Nanobody design against a myelin P2 protein-like target from Comatulida

The binder covers a surface of this myelin P2-like protein where helices rich in leucine and other nonpolar residues meet strands and loops bearing many serines and threonines.

Target sequence: MPSADKFVGVYGLHKSENFDEYMKALGVGMILRNLGNTAKPTLTVTANGDSLKFFSQTTLKNTTIEFTIGKEAESSTMDGRKIKSTVVWDGEKLKEVQVSVDGKGKTTTIEREMNDEGDLVITCTVDNIVGVRVYRKK

Starting nanobody: EVQLQESGGGLVQAGGSLRLSCAASGSIANIDFIGWYRQAPGKQREVVAVIARGGSGKYVDSVKGRFTISRDNAKNTVYLQMNSLKPEDTAVYYCNVIDFGIFRGGEWGKGTLVTVSS

Predicted starting complex, target first:
């Protein structure tokens, strides 16, 4: 079994590719896309067994993703859509599938993996649009 | 943990004004972006205004010039001043944090209902 411990760390956004097109394909409006394209977040990852927690700047409960591998969870996107997500192992990658709660939104896939340089690579896919965010340890 | 709670909604005649409050149970000083959203019956929840840590606001076109978002870090509160209200502004209004590191909003509160009668 792969270990989630490999993702633990504090990271800064190093590279972002095609993420505006990804957000646009999800129907994210221009205000949020413009702000998101210029933000340079810090991402903190902690793990406890099969449970992972991702958060950006604060311990606010409502700004933290927490998931247990294999367990479906509900969340909301930053533009206000309700989603259900399930994260499973796909080899050494964590593969997350997000579906809309109301059945009217698009399905997205988010893959998380470590590269040879120790960066956290997050690949987001909707339709045929692929956005990539690379986070580097601080 | 910081929670956000909406208040200030009500019934108002077209052309009137309301001020909504988004009160936090803790400090908002280090929160980069907080937004006001609304959800009209049968529609998706949509952002109407976002305020940055530095106090600048951004607005969707349908409310620009009529709505003003502001934040008071000392009171841990974000406000939405809504002027020149129209029946199409009728909705449940919500506030939430926006985190571009994880691309999620937080848990949603119950919101505050604004009804604009003609």
């Amino acid at each position: 079994m792969p270990s989630a411990d490999k993702f633990v760390g504090v990271y800064g956004l190093h590279k972002s590719e095609n993420f505006d097109e990804y957000m646009k394909a999800l129907g994210v409006g221009m205000i949020l896309r413009n702000l998101g394209n210029t933000a340079k977040p810090t991402l903190t990852v902690t793990a406890n067994g099969d449970s992972l927690k991702f958060f950006s700047q604060t311990t606010l409960k409502n700004t933290t993703i927490e998931f247990t591998i294999g367990k479906e969870a509900e969340s909301s996107t930053m533009d206000g859509r309700k989603i259900k997500s399930t994260v499973v192992w796909d080899g050494e990658k964590l593969k997350e599938v997000q579906v809309s709660v109301d059945g009217k939104g698009k399905t997205t896939t988010i893959e998380r993996e470590m590269n040879d340089e120790g960066d956290l690579v997050i690949t987001c896919t909707v339709d045929n649009i692929v956005g990539v965010r690379v986070y580097r340890k601080k | 943990e910081v929670q956000l709670q909406e208040s200030g909604g009500g019934l108002v005649q077209a052309g009137g004004s309301l001020r909504l409050s988004c009160a936090a149970s803790g400090s908002i000083a280090n929160i980069d972006f907080i937004g006001w959203y609304r959800q009209a019956p049968g529609k998706q929840r949509e952002v109407v205004a976002v305020i940055a840590r530095g106090g600048s606001g951004k607005y969707v076109d349908s409310v620009k010039g009529r709505f003003t978002i502001s934040r008071d870090n000392a009171k841990n509160t974000v406000y939405l001043q809504m002027n020149s209200l129209k029946p199409e502004d009728t909705a449940v209004y919500y506030c939430n944090v926006i985190d571009f590191g994880i691309f999620r909003g937080g848990e949603w509160g119950k919101g505050t209902l604004v009804t604009v009668s003609s």

Numbering is sequential along each chain and follows no antibody scheme. The binder's CDR3 loop reaches between the helices and strands, while CDR1 and CDR2 side chains rest against the target's Ile31 and Leu35. All structures and binding outcomes here are computed predictions, untested by experiment.

Design 1. Changing isoleucine 98 to valine and aspartate 99 to asparagine, both in CDR3, is predicted to weaken binding sharply. In the starting nanobody, Ile98 lies against target Leu32 and Met78, and Asp99 hydrogen-bonds to target Ser56. The substitutions trim a carbon and remove a charge, but the variant cannot be placed reliably, so the cause is unresolved.

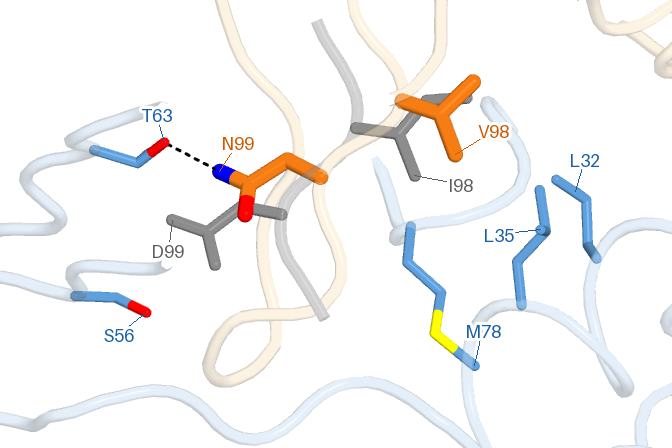
Isoleucine 98 to valine and aspartate 99 to asparagine near target Leu32, Ser56 and Met78, with old side chains gray, new ones orange and target residues blue. Each close-up shows one of several predicted models, with close polar atoms joined by dashes; some don't hold up in repeat predictions, and the text doesn't count them.

Design 2. With aspartate 32 to lysine in CDR1 and aspartate 99 to leucine, the modelled interaction gets much weaker. The original aspartates hydrogen-bond to target Gln57 and Ser56, respectively, and a leucine side chain cannot form such a bond. Again, no dependable arrangement emerges, and the starting nanobody remains the current lead.

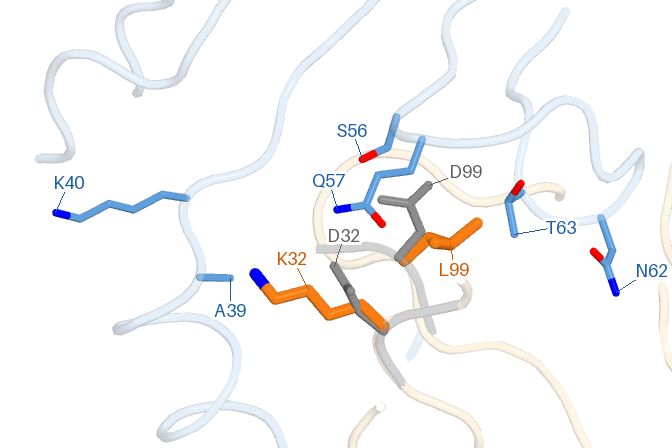
Aspartate 32 to lysine and aspartate 99 to leucine, overlaid on the earlier pose beside target Ser56, Gln57 and Thr63.

Design 3. Lysine 58 to methionine in CDR2 and glycine 105 to alanine in CDR3 are predicted to strengthen binding greatly. Lys58 touches target Ile31, whereas Met58 also reaches Leu35, plausibly a better match for this nonpolar helix face. Ala105 keeps the backbone hydrogen bond to target Ser76 and may stiffen the loop. Either could be responsible, and both enter the current lead.

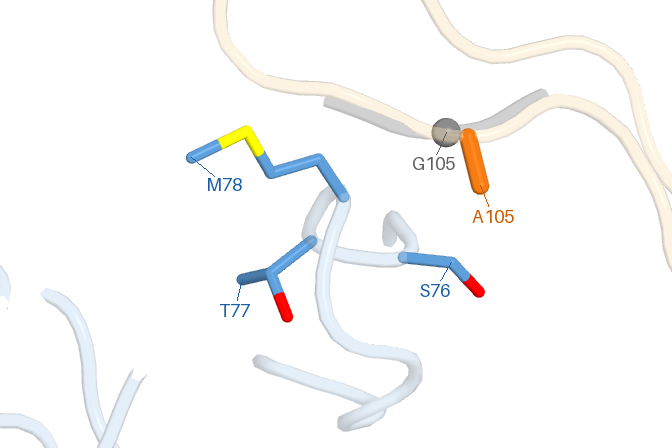
Glycine 105 to alanine beside target Ser76, Thr77 and Met78.

Design 4. Phenylalanine 100 to valine and isoleucine 102 to histidine, both in CDR3, weaken predicted binding. Phe100 spans target Leu32, Leu35, Gly36 and Met78, but valine reaches only Leu35. His102 hydrogen-bonds to the backbone of target Phe54 while losing Phe55, Thr63 and Thr64. The new bond probably fails to repay the lost packing.

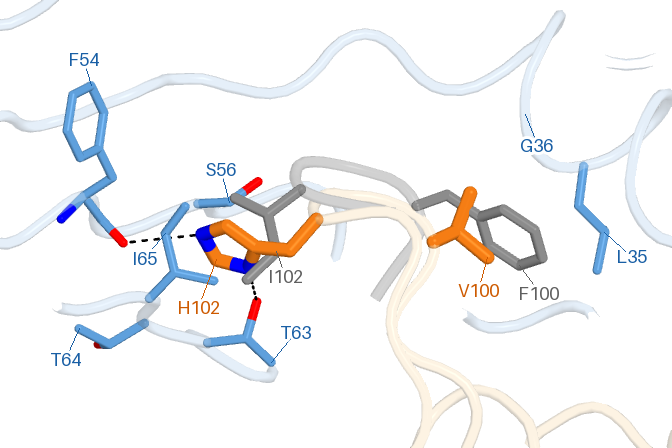
Phenylalanine 100 to valine and isoleucine 102 to histidine near target Leu35, Phe54 and Ile65.

Design 5. The pairing of isoleucine 102 to leucine with arginine 104 to isoleucine makes the modelled interaction weaker. Leu102 keeps the old contacts and adds target Leu43, Phe54 and Ser56. Ile104, further along CDR3, still touches target Ile65 but loses arginine's hydrogen bond to Ser75. That polar loss seems the likelier cost, though it is not isolated.

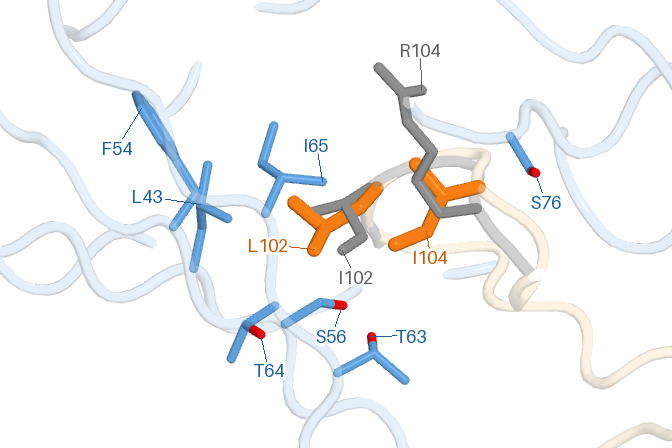
Isoleucine 102 to leucine and arginine 104 to isoleucine near target Leu43, Phe54 and Ile65.

Design 6. Tyrosine 59 to arginine in CDR2 and glycine 106 to aspartate in CDR3 are predicted to weaken binding. Either residue at 59 only grazes target Ile31, and Asp106, like glycine, makes little contact, brushing target Lys61 through Thr64. These contacts explain little. Binder Ile98 loses target Met78, so a change in loop shape is possible.

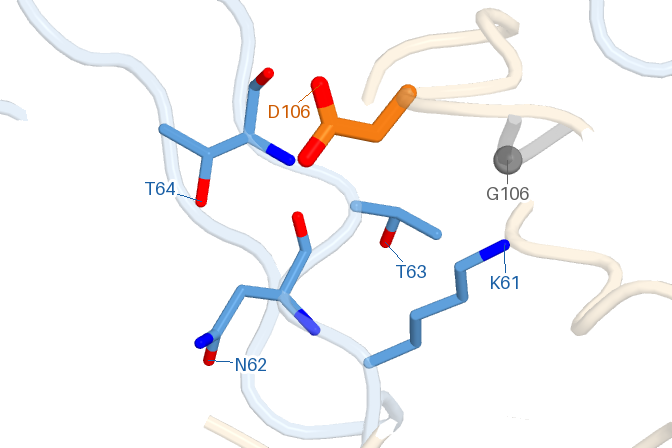
Glycine 106 to aspartate beside target Lys61, Asn62, Thr63 and Thr64.

Design 7. After aspartate 99 to arginine and phenylalanine 100 to methionine, the modelled interaction gets weaker. Arg99 still touches target Thr63 but lacks the hydrogen bond that Asp99 makes to it in the current lead. Met100 retains target Leu35 and Met78 while giving up Leu32 and Gly36. Both losses may contribute.

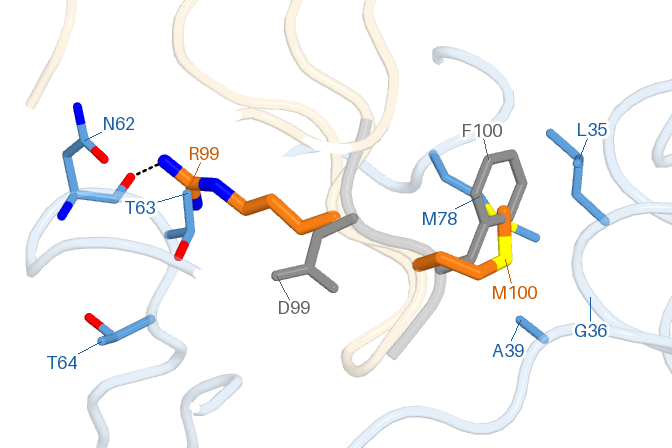
Aspartate 99 to arginine and phenylalanine 100 to methionine near target Leu35, Thr63 and Met78.

Design 8. Changing phenylalanine 103 to tyrosine and arginine 104 to tyrosine in CDR3 is predicted to weaken binding substantially. Phe103 sits among target Phe19, Gly36, Met78 and Arg133 and pairs its backbone with that of Met78. Tyr103 hydrogen-bonds to target Arg133 but loses Met78, as does the binder's framework Tyr37. Tyr104 trades the bond to target Ser75 for bonds to Glu96 and Gln98. The new polar contacts apparently cannot compensate.

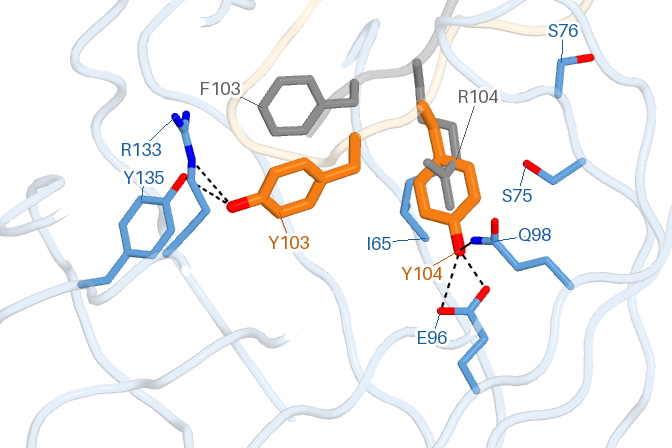
Phenylalanine 103 to tyrosine and arginine 104 to tyrosine near target Glu96, Gln98 and Arg133.

Design 9. Glycine 101 to asparagine with phenylalanine 103 to tyrosine leaves the modelled interaction far weaker. Where the CDR3 glycine hardly meets the target, Asn101 hydrogen-bonds to its Pro41, Ser56 and Tyr135. Tyr103 bonds to target Arg133 and this time keeps Met78. Burying polar groups may cost more than these bonds return, or the added bulk may crowd binder Ile102, which loses target Phe55 and Thr63.

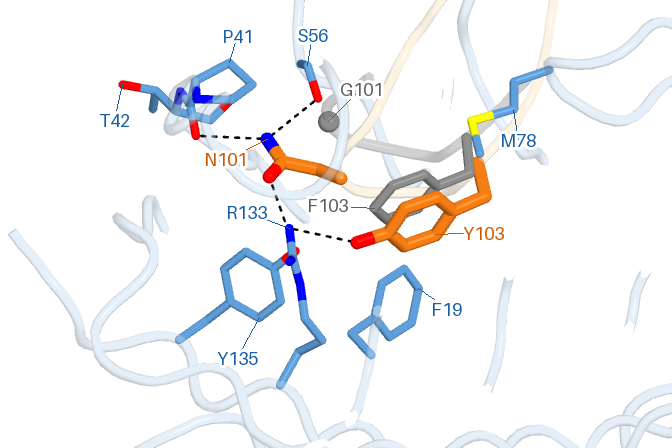
Glycine 101 to asparagine and phenylalanine 103 to tyrosine near target Pro41, Ser56, Arg133 and Tyr135.

Design 10. Isoleucine 98 to threonine and phenylalanine 103 to asparagine bring a large drop in predicted binding. Both new residues still touch target Met78, and the backbone bond at 103 survives, but Asn103 no longer reaches target Phe19, Gly36 or Arg133. Smaller, polar side chains probably leave this largely nonpolar space poorly filled.

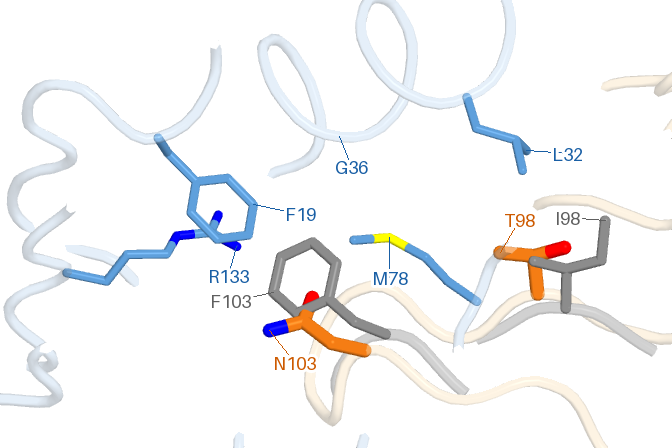
Isoleucine 98 to threonine and phenylalanine 103 to asparagine near target Phe19, Leu32 and Met78.

Design 11. With aspartate 32 to glutamate and isoleucine 102 to leucine, the modelled interaction gets stronger. Asp32 has no consistent partner in the current lead, whereas Glu32 rests on target Thr58 and forms a backbone hydrogen bond with it. Leu102 exchanges target Thr63 and Thr64 for the more hydrophobic Leu43 and Phe54. The same leucine appears in design 5, so the accompanying substitution matters. Both changes join the current lead.

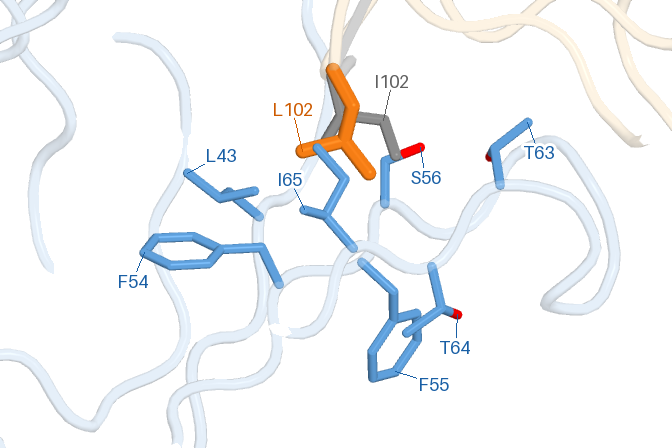
Isoleucine 102 to leucine among target Leu43, Phe54, Phe55 and Ile65.

Design 12. Phenylalanine 33 to tyrosine in CDR1 and phenylalanine 100 to isoleucine are predicted to strengthen binding. Tyr33 keeps a ring against target Leu35. Ile100 holds target Leu35 and Met78 and swaps Leu32 and Gly36 for Ala39, while binder Arg45 gains a hydrogen bond to the backbone of target Gly80. The nanobody may seat better overall, though neither substitution can be credited alone. This becomes the current lead.

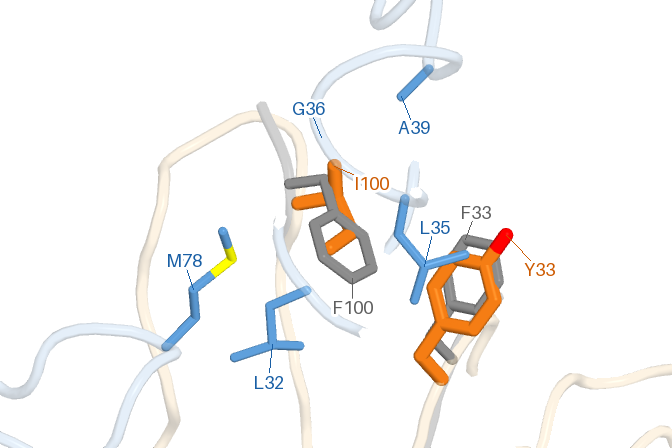
Phenylalanine 33 to tyrosine and phenylalanine 100 to isoleucine near target Leu35, Ala39 and Met78.

Design 13. Aspartate 99 to threonine plus alanine 105 to methionine gives a weaker modelled interaction. Asp99 hydrogen-bonds to target Ser56, Thr59 and Thr63, and threonine keeps none of those bonds. Met105 adds packing against target Ser76 and Met78, but the binder shifts position. Lost polar anchoring, extra bulk or both could explain the result.

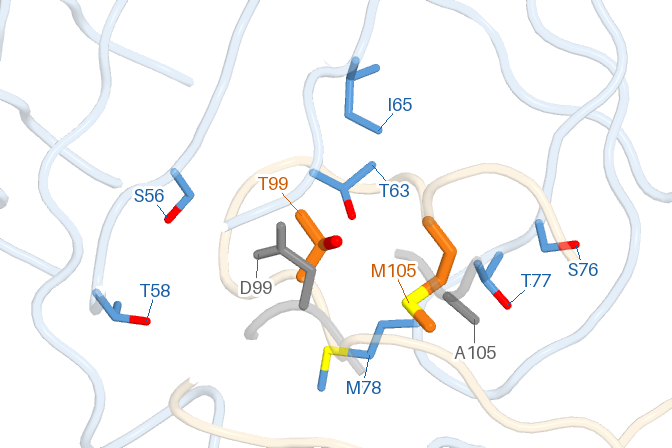
Aspartate 99 to threonine and alanine 105 to methionine near target Ser56, Thr63, Ser76 and Met78.

Design 14. Changing tyrosine 33 to asparagine and leucine 102 to lysine is predicted to weaken binding severely. Asn33 scarcely reaches target Leu35, which the ring covers. Lys102 leaves target Phe54 and Phe55 for Thr63 and Thr64, as might be expected of a charge avoiding nonpolar surroundings. Both positions give up hydrophobic contact.

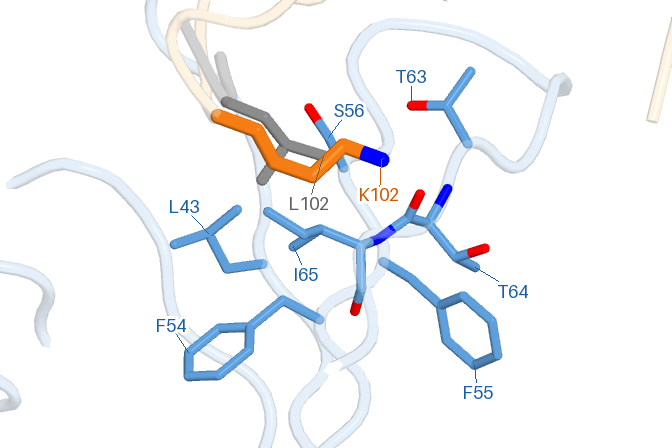
Leucine 102 to lysine near target Phe54, Phe55, Thr63 and Thr64.

Design 15. Isoleucine 98 to asparagine and glycine 101 to glutamine make the modelled interaction much weaker. Ile98 contacts target Leu32 and Met78, while Gly101 lies near target Pro41, Ser56 and Tyr135. The variant's placement is too uncertain to show new contacts, so lost nonpolar packing and crowding are only possibilities.

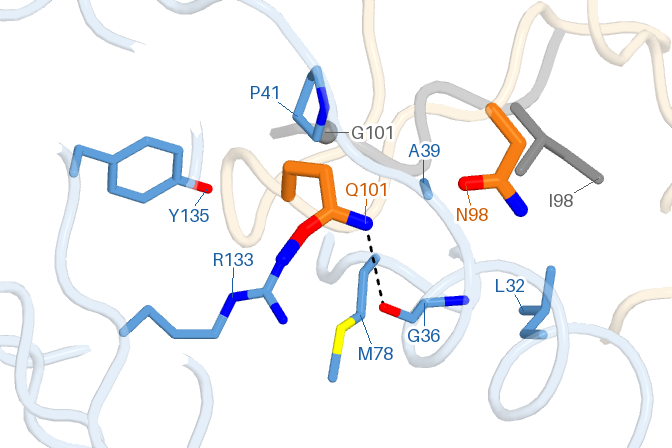
Isoleucine 98 to asparagine and glycine 101 to glutamine near target Leu32, Pro41, Met78 and Tyr135.

Design 16. With methionine 58 to glutamate and arginine 104 to tyrosine, predicted binding weakens greatly. Glu58 loses target Leu35 and puts a charge beside Ile31. Tyr104 hydrogen-bonds to target Gln98 but forfeits arginine's bond to Ser75 and its salt bridge with Glu96. Each substitution plausibly suits the local chemistry less well.

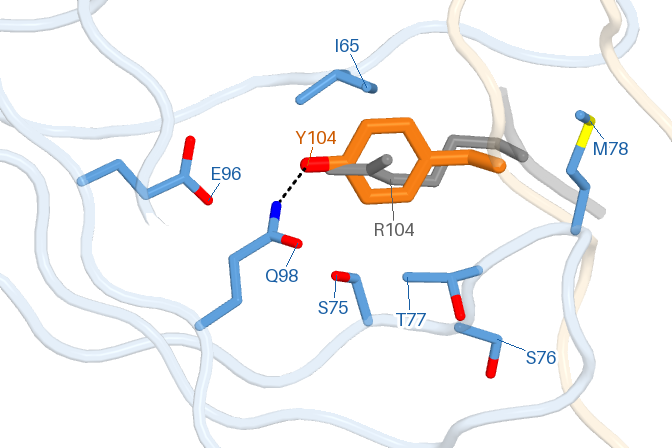
Arginine 104 to tyrosine near target Ser75, Glu96 and Gln98.

Design 17. Isoleucine 100 to leucine and phenylalanine 103 to valine are predicted to weaken binding by a wide margin. Leu100 loses target Met78. Val103 keeps target Phe19 and Met78 but falls short of Met23 and Leu26, which the ring reaches in the current lead. Both replacements are nonpolar, suggesting that size and shape matter too.

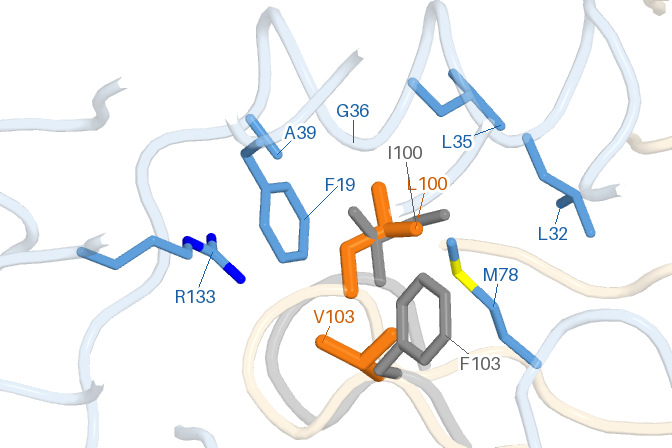
Isoleucine 100 to leucine and phenylalanine 103 to valine near target Phe19, Leu35 and Met78.

Design 18. Combining isoleucine 98 to tyrosine with leucine 102 to tyrosine yields a far weaker modelled interaction. Ile98 fits against target Leu32 and Met78, and Leu102 against target Phe54, Phe55, Ser56 and Ile65. The rings may be too bulky, but no trustworthy complex is available to confirm this.

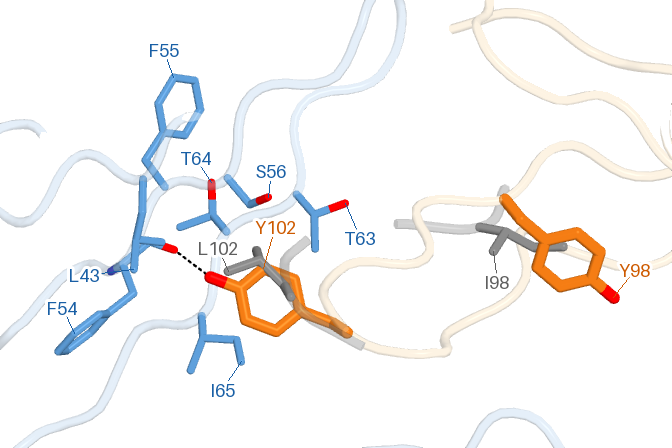
Isoleucine 98 to tyrosine and leucine 102 to tyrosine, with target Leu43, Phe54, Phe55 and Ile65.

Design 12 is the best overall, with a confidently modelled interface and much stronger predicted binding than the starting nanobody. It carries Glu32, Tyr33, Met58, Ile100, Leu102 and Ala105.

Final sequence: EVQLQESGGGLVQAGGSLRLSCAASGSIANIEYIGWYRQAPGKQREVVAVIARGGSGMYVDSVKGRFTISRDNAKNTVYLQMNSLKPEDTAVYYCNVIDIGLFRAGEWGKGTLVTVSS

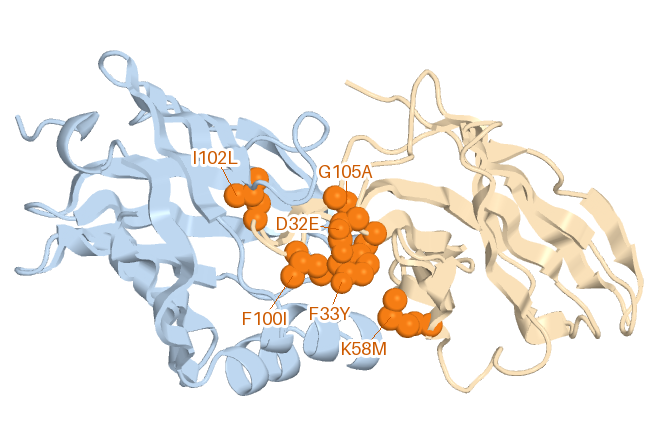
The final complex, with the target pale blue, the binder pale orange and side chains that differ from the start as orange spheres.

Because the substitutions come in pairs, preferences at single positions are inferences. The predictions favor a closely fitted nonpolar core in CDR3: isoleucine at 98 and 100 between the target's helix and its Met78, leucine at 102 against the strands, and phenylalanine at 103 reaching target Phe19, Met23 and Leu26. An aromatic residue at binder position 33 and methionine at 58 cover the helix around target Leu35.

Around that core, they favor binder Asp99 among the target's serine and threonine hydroxyls, Arg104 facing target Ser75 and Glu96, and Glu32 beside target Thr58. Binder positions 101, 105 and 106 appear best kept small. The backbones of 103 and 105 bond to target Met78 and Ser76, supported by framework Tyr37 and Trp108, which no design varies. The predictions disfavor polar or charged replacements at the nonpolar positions, shrinking Phe103 or adding a hydroxyl to it, and gaining hydrogen bonds at the expense of existing packing.